The target is an OmpA family protein from Burkholderiaceae, possibly a single domain of it.

Target sequence: MVCLLTFAALAGCQTTPVHGLTAEQVAALKSEGFTQTDEGWEFGLSDKVLFDTDEFVIHDAARETVARIGRTLVKVGLNRVSVYGYTDSVGSDTYNEQLSAHRADAVADVLVEAGMQRAGIQTIGAGKRNPVADNSTPAGRAQNRRVAIVISTR

Starting binder: NLILLIQLIQVQRQIRRLRRQARRLQRQYRRVAAQLQAVQAQRRGGGSASERRRREAQLEQQEQRIMRQQFPIYRQLRRLQRQARQLRARLAR

The two are predicted to dock like this:
Amino acid sequence: MVCLLTFAALAGCQTTPVHGLTAEQVAALKSEGFTQTDEGWEFGLSDKVLFDTDEFVIHDAARETVARIGRTLVKVGLNRVSVYGYTDSVGSDTYNEQLSAHRADAVADVLVEAGMQRAGIQTIGAGKRNPVADNSTPAGRAQNRRVAIVISTR
Amino acid sequence: NLILLIQLIQVQRQIRRLRRQARRLQRQYRRVAAQLQAVQAQRRGGGSASERRRREAQLEQQEQRIMRQQFPIYRQLRRLQRQARQLRARLAR
């Protein structure tokens, strides 16, 4: 009995999804560069990689990376994701929450064009929350300006 | 086929116009954000707290006015970029 075929054949079954992922799903996430976190799996892109400075237009190379991730997620049946936008500490909370939500929406648009349904994508403008680097330096601020694609296993 | 090419050129011109507008608004925002940081850094100093609060509120209002102009442009840019990709794909057939 092939576990993947059994799982795919039962995809429309009555059972609620369990917290874990299949081995195929984990392998797909690893192959796309997702890293494991306490809450699931995460793939992050800095704003420098995603967007032109001052224009908020996704670069072609970054767009293809996100589109490939979207196609992989559809292929392995990971249809529910969260996209978090983050900013550095400059500016007001309200502005940064809306800016980060816009960035998350831009990434979500690419995932939809790659085949994901919009209803399966939650976008969150996290603003200044959850810095990953020192906001007092330009390099740290650049790292905090990022978008994350998140698969929750909780 | 010629109709699609004309449509693509028109969409690209609209994208360039909106990008220029977005750049102008982002520069305005950066100036307001810098002034807001400066006012907030002066909270420890002497001077009138009520005047600093009033200045801070004025700057936050300016920030919100800029935001209300920026985000419709960002949404329209996403739509137009999608249209341009669709037109390119149809022209490549």

All structures and effects on binding described here come from computational prediction, not from experiment.

What does S48→N + Q81→Y do to the starting binder?

Result: Predicted binding is essentially unchanged, so the start remains the parent sequence. Binder position 48 lies in a loop and makes no lasting contact either way. In helix 2, tyrosine at 81 rests against target V57 just as glutamine did.

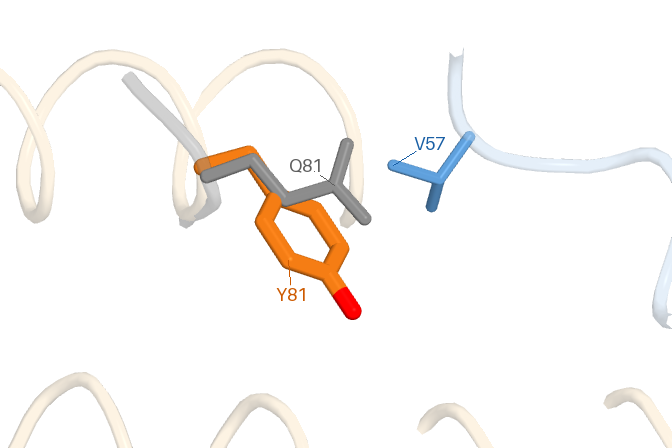
Q81→Y beside target V57, with the old side chain gray, the new one orange and target residues blue. Only one of the repeated predictions is pictured each time, with dashes for its possible hydrogen bonds; the description keeps to bonds found in a majority of the models.

How does the binder respond to A22→Q + R78→Y?

Result: Predicted binding is reduced. Q22, in helix 1, reaches target F56, but Y78 trades arginine's salt bridge to target D109 and hydrogen bond to H102 for a hydrogen bond to E113. Either edit could be responsible.

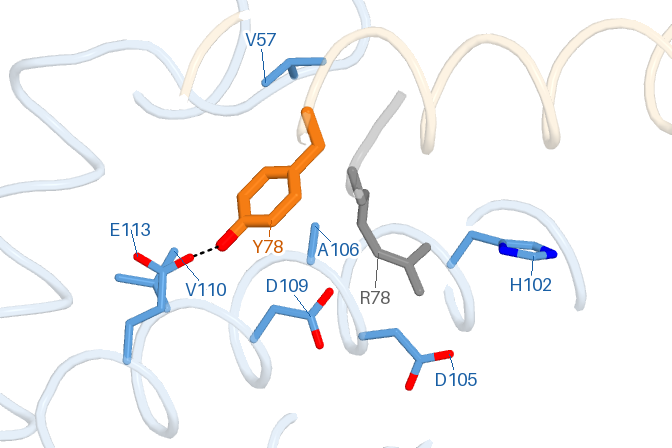
R78→Y among target residues including H102, A106, D109 and E113.

What about E63→Q + R85→M, both in helix 2?

Result: This variant has sharply reduced predicted binding. Binder E63 hydrogen-bonds to the backbone and side chain of target S92 and lies against Y95, whereas glutamine holds none of these contacts. M85 still touches target E113 but cannot form arginine's salt bridge. Both edits remove a charge, and their effects cannot be separated.

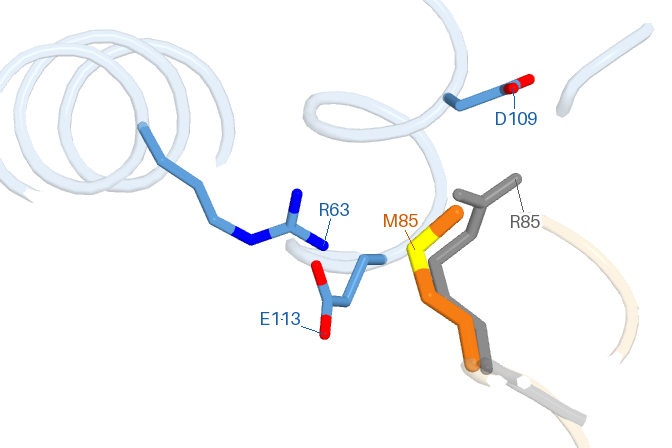
R85→M near target R63, D109 and E113, with the old binder overlaid on the new pose.

What follows from Y29→R + Y74→F, one edit in each helix?

Result: Predicted binding is improved, and this becomes the parent sequence. R29 lies against target Y95 as tyrosine did, and F74 keeps target F56 and H102. Elsewhere, binder Q37, E60 and R78 pick up target V90, S92 and D105, respectively. The edited residues keep their partners, so their own contacts do not explain the gain.

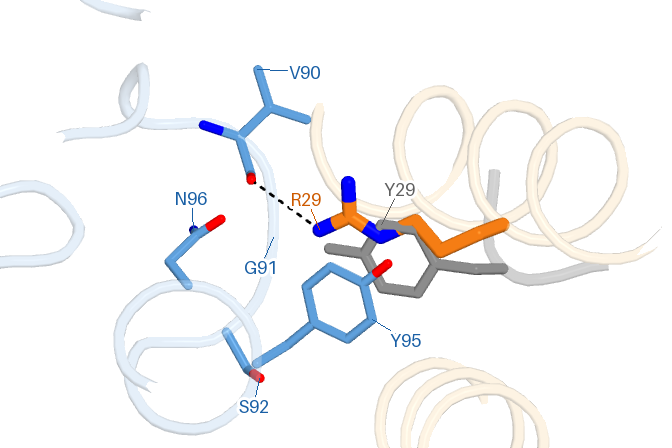
Y29→R beside target V90, G91, S92, Y95 and N96.

How does Q70→F fare on its own?

Result: Predicted binding is greatly reduced. Binder Q70 hydrogen-bonds to target Y95. Phenylalanine has no polar group to do so and leans on target F56 instead, while the recent contacts with V90 and from binder E60 disappear. The position seems to need a compact polar side chain.

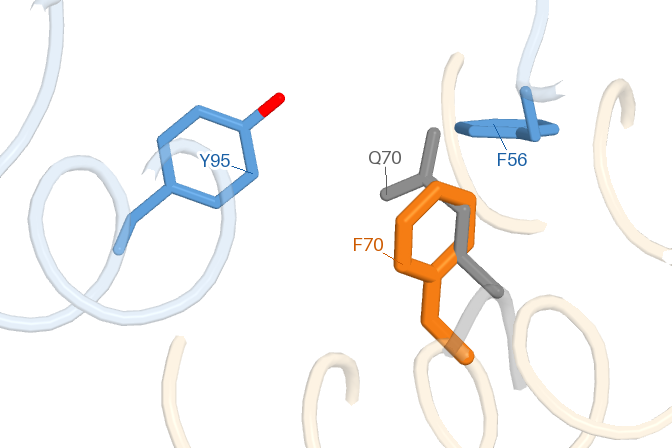
Q70→F with target F56 and Y95.

What happens with E63→V + R82→M?

Result: Predicted binding is sharply reduced, and the variant cannot be placed reliably on the target. In the parent sequence, E63 hydrogen-bonds to target S92 and R82 forms a salt bridge with target D109. Neither hydrophobic replacement can make such bonds, a plausible reason for the loss.

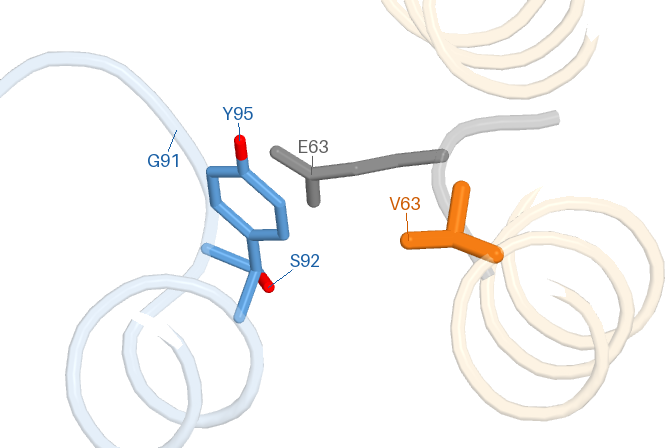
E63→V with target G91, S92 and Y95.

Where does Q26→R + R85→E lead?

Result: It leaves predicted binding reduced. In helix 1, R26 touches target T53 and D54, where glutamine touched D54 and F56. E85 turns a like-charge encounter with target R63 into a salt bridge but gives up the one to target E113. Relieving an apparent repulsion does not guarantee a gain.

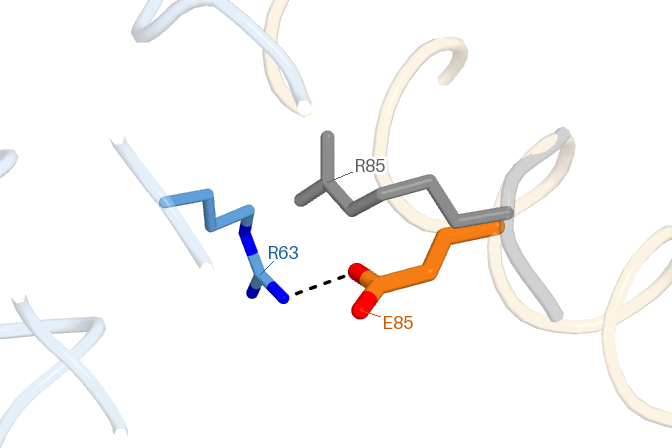
R85→E beside target R63, with the old binder superimposed on the new pose.

What is the effect of M67→F, in helix 2?

Result: Predicted binding is improved, and F67 joins the parent sequence. Methionine lay against target Y95 and Q98, and the ring keeps both while adding H102. A broad, flat side chain probably covers this face of the target helix better. The binder also settles differently, with its R29 gaining a salt bridge to target D54 and its L36 reaching target S92.

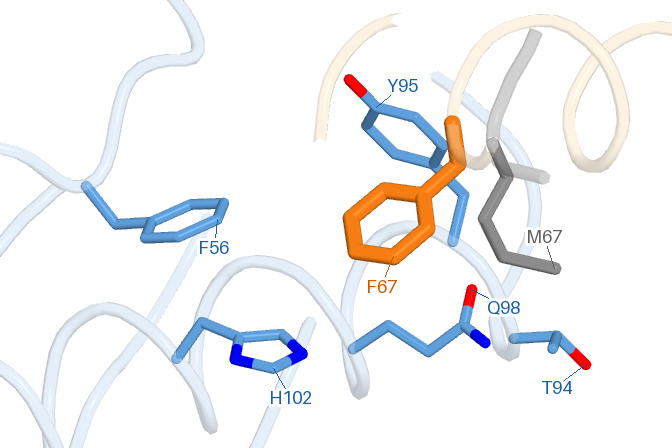
M67→F among target F56, T94, Y95, Q98 and H102.

And E63→L + R88→K?

Result: Predicted binding is strongly reduced. L63 cannot hydrogen-bond to target S92 and only grazes Y95. K88 stays positive but loses arginine's salt bridge to target D60, and the binder moves, breaking its R29 bridge to target D54. Three replacements of binder E63 have now accompanied large losses, which implicates its carboxylate, although each came with another edit.

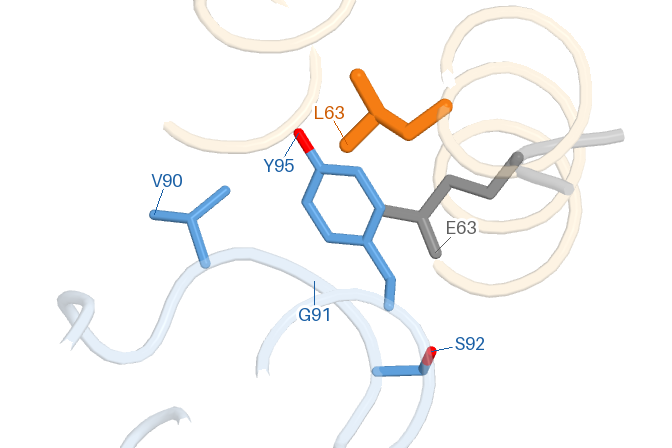
E63→L with target V90, G91, S92 and Y95.

What comes of R29→N + Q64→T?

Result: Here predicted binding is heavily reduced, and the binder changes position. R29 links two target loops, through a salt bridge to D54 and a hydrogen bond to the V90 backbone. The short, neutral asparagine engages only target Y95. In helix 2, T64 loses glutamine's hydrogen bond to target Q98, so both edits may contribute.

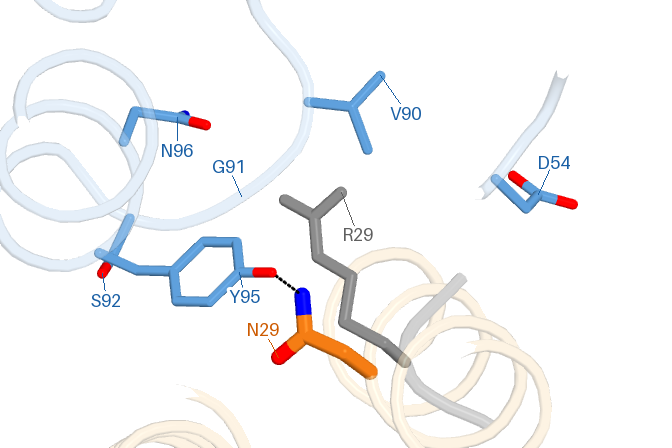
R29→N among target residues including D54, V90 and Y95.

How does A33→T + E60→D turn out?

Result: The pair gives reduced predicted binding. T33, in helix 1, meets target V90 more fully than alanine did. In helix 2, aspartate at 60 is one carbon shorter than glutamate and only brushes target S92, which binder L36 also loses. Reach toward this loop may matter.

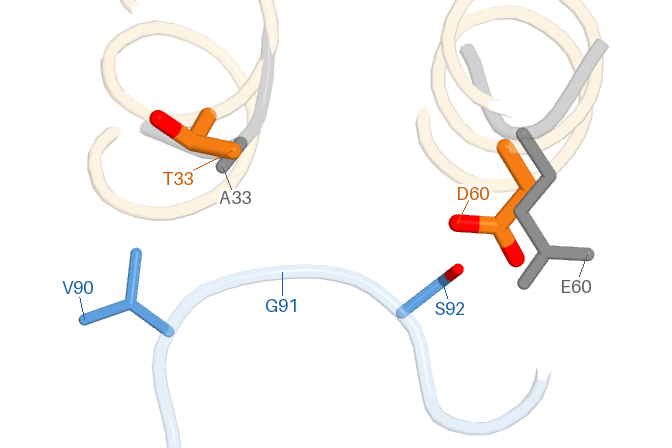
A33→T + E60→D beside target V90, G91 and S92.

What does L36→V + Q64→R bring?

Result: Predicted binding is reduced. Leucine in helix 1 spans target G91 and S92, while the smaller valine reaches only G91. R64 swaps the hydrogen bond to target Q98 for contact with T94, and binder R19 loses its salt bridge to target E55. This variant alone cannot say which edit costs more.

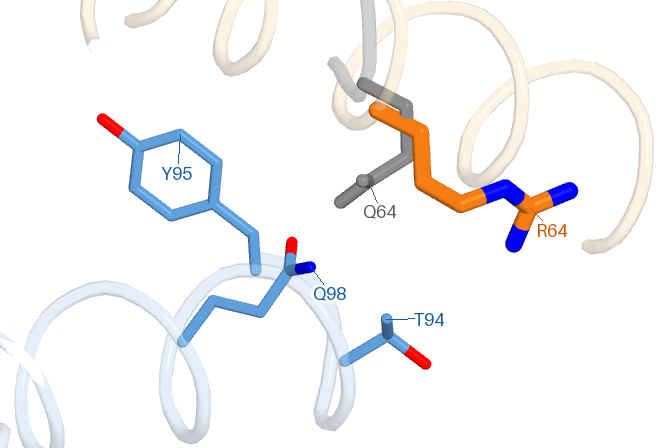
Q64→R with target T94, Y95 and Q98.

What happens when helix 2 takes F74→N + R78→A?

Result: Predicted binding is improved, and both edits enter the parent sequence. F74 lay along target D54, E55 and F56. Asparagine lies along E55, F56 and V57 and adds a hydrogen bond to the F56 backbone, a natural partner for a small amide. A78 keeps target V57 without the salt bridge to D109. That bridge is evidently dispensable here, though neither edit can be credited alone.

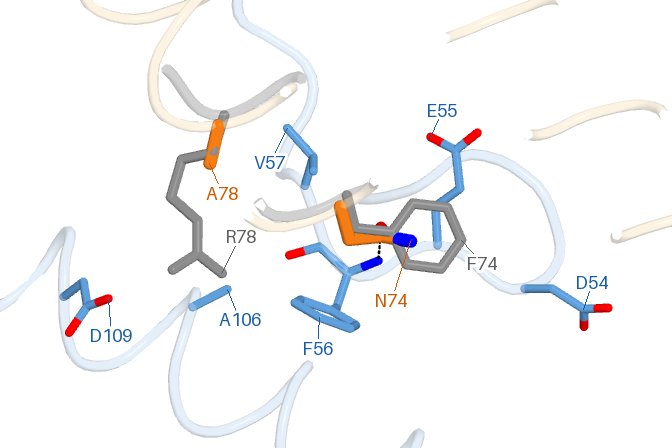
F74→N + R78→A with target D54, E55, F56, V57, A106 and D109.

How does the new parent sequence take Q40→R + Q70→F?

Result: The variant shows reduced predicted binding. Binder Q40 had no stable partner, whereas R40 hydrogen-bonds to the target G91 backbone while approaching the positive K128. F70 again forfeits the hydrogen bond to target Y95, this time resting against D54.

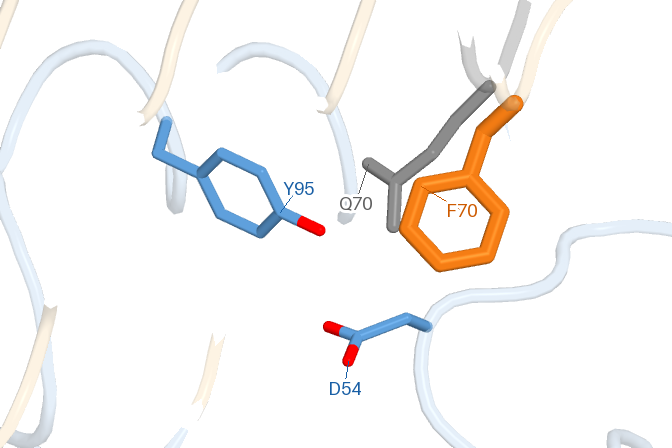
Q70→F with target D54 and Y95.

What about L36→K + F67→I?

Result: Predicted binding is drastically reduced, with no dependable placement of the binder. Lysine puts a charge where leucine met target G91 and S92, and branched isoleucine replaces the ring that covered target Y95, Q98 and H102. Either could spoil the fit, but there are no trustworthy new contacts to judge from.

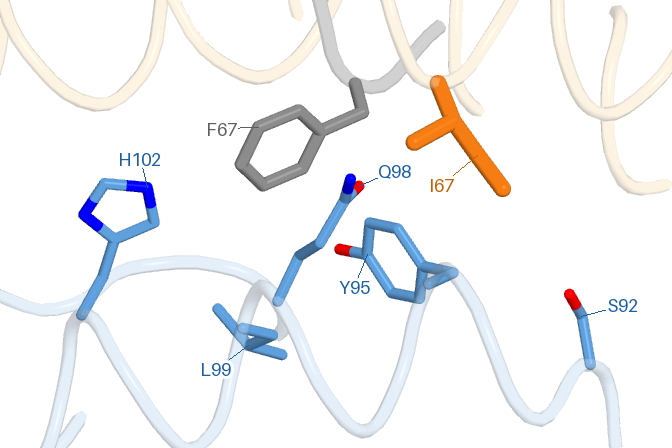
F67→I among target S92, Y95, Q98, L99 and H102.

What does Q40→R do by itself?

Result: Predicted binding is about the same, and the edit is not kept. The new hydrogen bond to the target G91 backbone may be offset by repulsion from target K128. This points to Q70→F as the source of the loss when the two were combined.

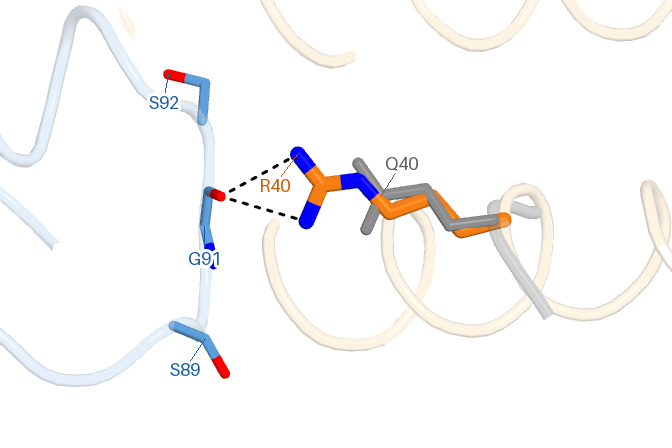
Q40→R beside target S89, G91 and S92.

How does Q64→R + F71→L compare?

Result: Predicted binding is practically unchanged, and the parent sequence stays. R64 again exchanges target Q98 for T94, while L71, also in helix 2, keeps target F56 but lets go of H102. Unless the edits offset each other, both positions are tolerant, which casts suspicion on R29→N and L36→V in the earlier pairs involving position 64.

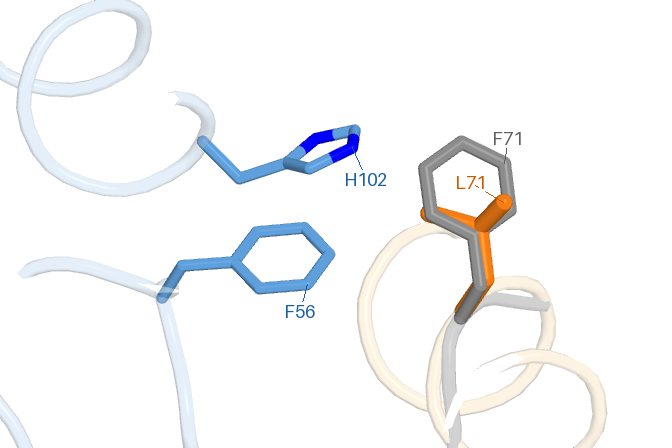
F71→L with target F56 and H102.

What is the outcome of Q70→Y + R85→D?

Result: Predicted binding is steeply reduced. Y70 hydrogen-bonds to the target D54 backbone and touches F56, but leaves Y95, as phenylalanine did. In the parent sequence R85 now forms a salt bridge with target D60, and aspartate puts a like charge there instead. Binder R29 also loses its bridge to target D54.

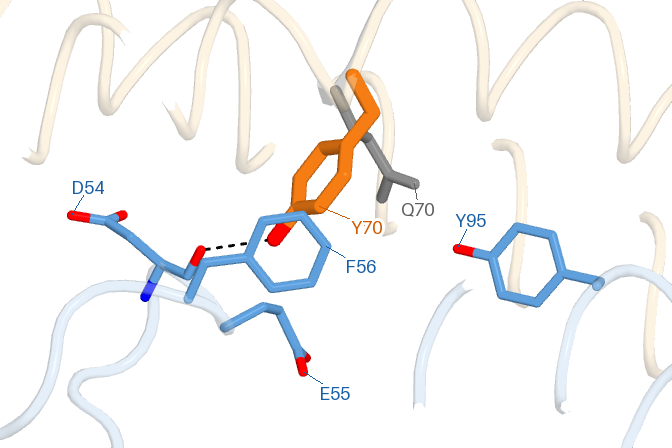
Q70→Y with target D54, E55, F56 and Y95.

The best design overall carries Y29→R + M67→F + Y74→N + R78→A, with position 74 passing through phenylalanine. Its predicted binding is greatly improved over the start, and its interface is modelled with confidence.

Final binder: NLILLIQLIQVQRQIRRLRRQARRLQRQRRRVAAQLQAVQAQRRGGGSASERRRREAQLEQQEQRIFRQQFPINRQLARLQRQARQLRARLAR

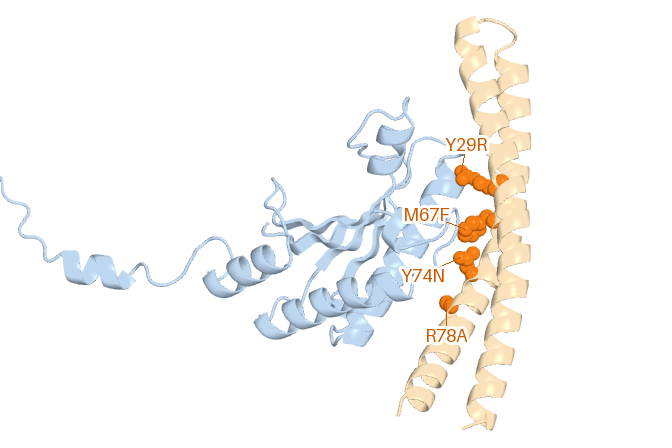
The final complex, with the target pale blue, the binder pale orange and side chains that differ from the start as orange spheres.

What, then, does this target want? The predictions favor a binder that surrounds target Y95 and holds the loops on either side. Variants with single edits support an aromatic ring at binder 67, across target Y95, Q98 and H102, and glutamine at 70, hydrogen-bonded to Y95. Paired edits suggest glutamate at 63 for target S92, a long arginine at 29 for target D54 and the V90 backbone, and the reach of L36 and E60 toward the G91–S92 loop. They also favor a small amide at 74, against the target F56 backbone, together with alanine at 78. Binder R19 meets target D52 and E55, and R85 and R88 meet target D60, so these acidic patches appear to suit arginine.

The predictions argue against aromatics at binder 70 and, less directly, against neutral side chains at 63, acids at 85 and shorter residues at 29, 36 or 60. Positions 40, 48, 64, 71 and 81 seem more forgiving, at least of the edits that left predicted binding unchanged.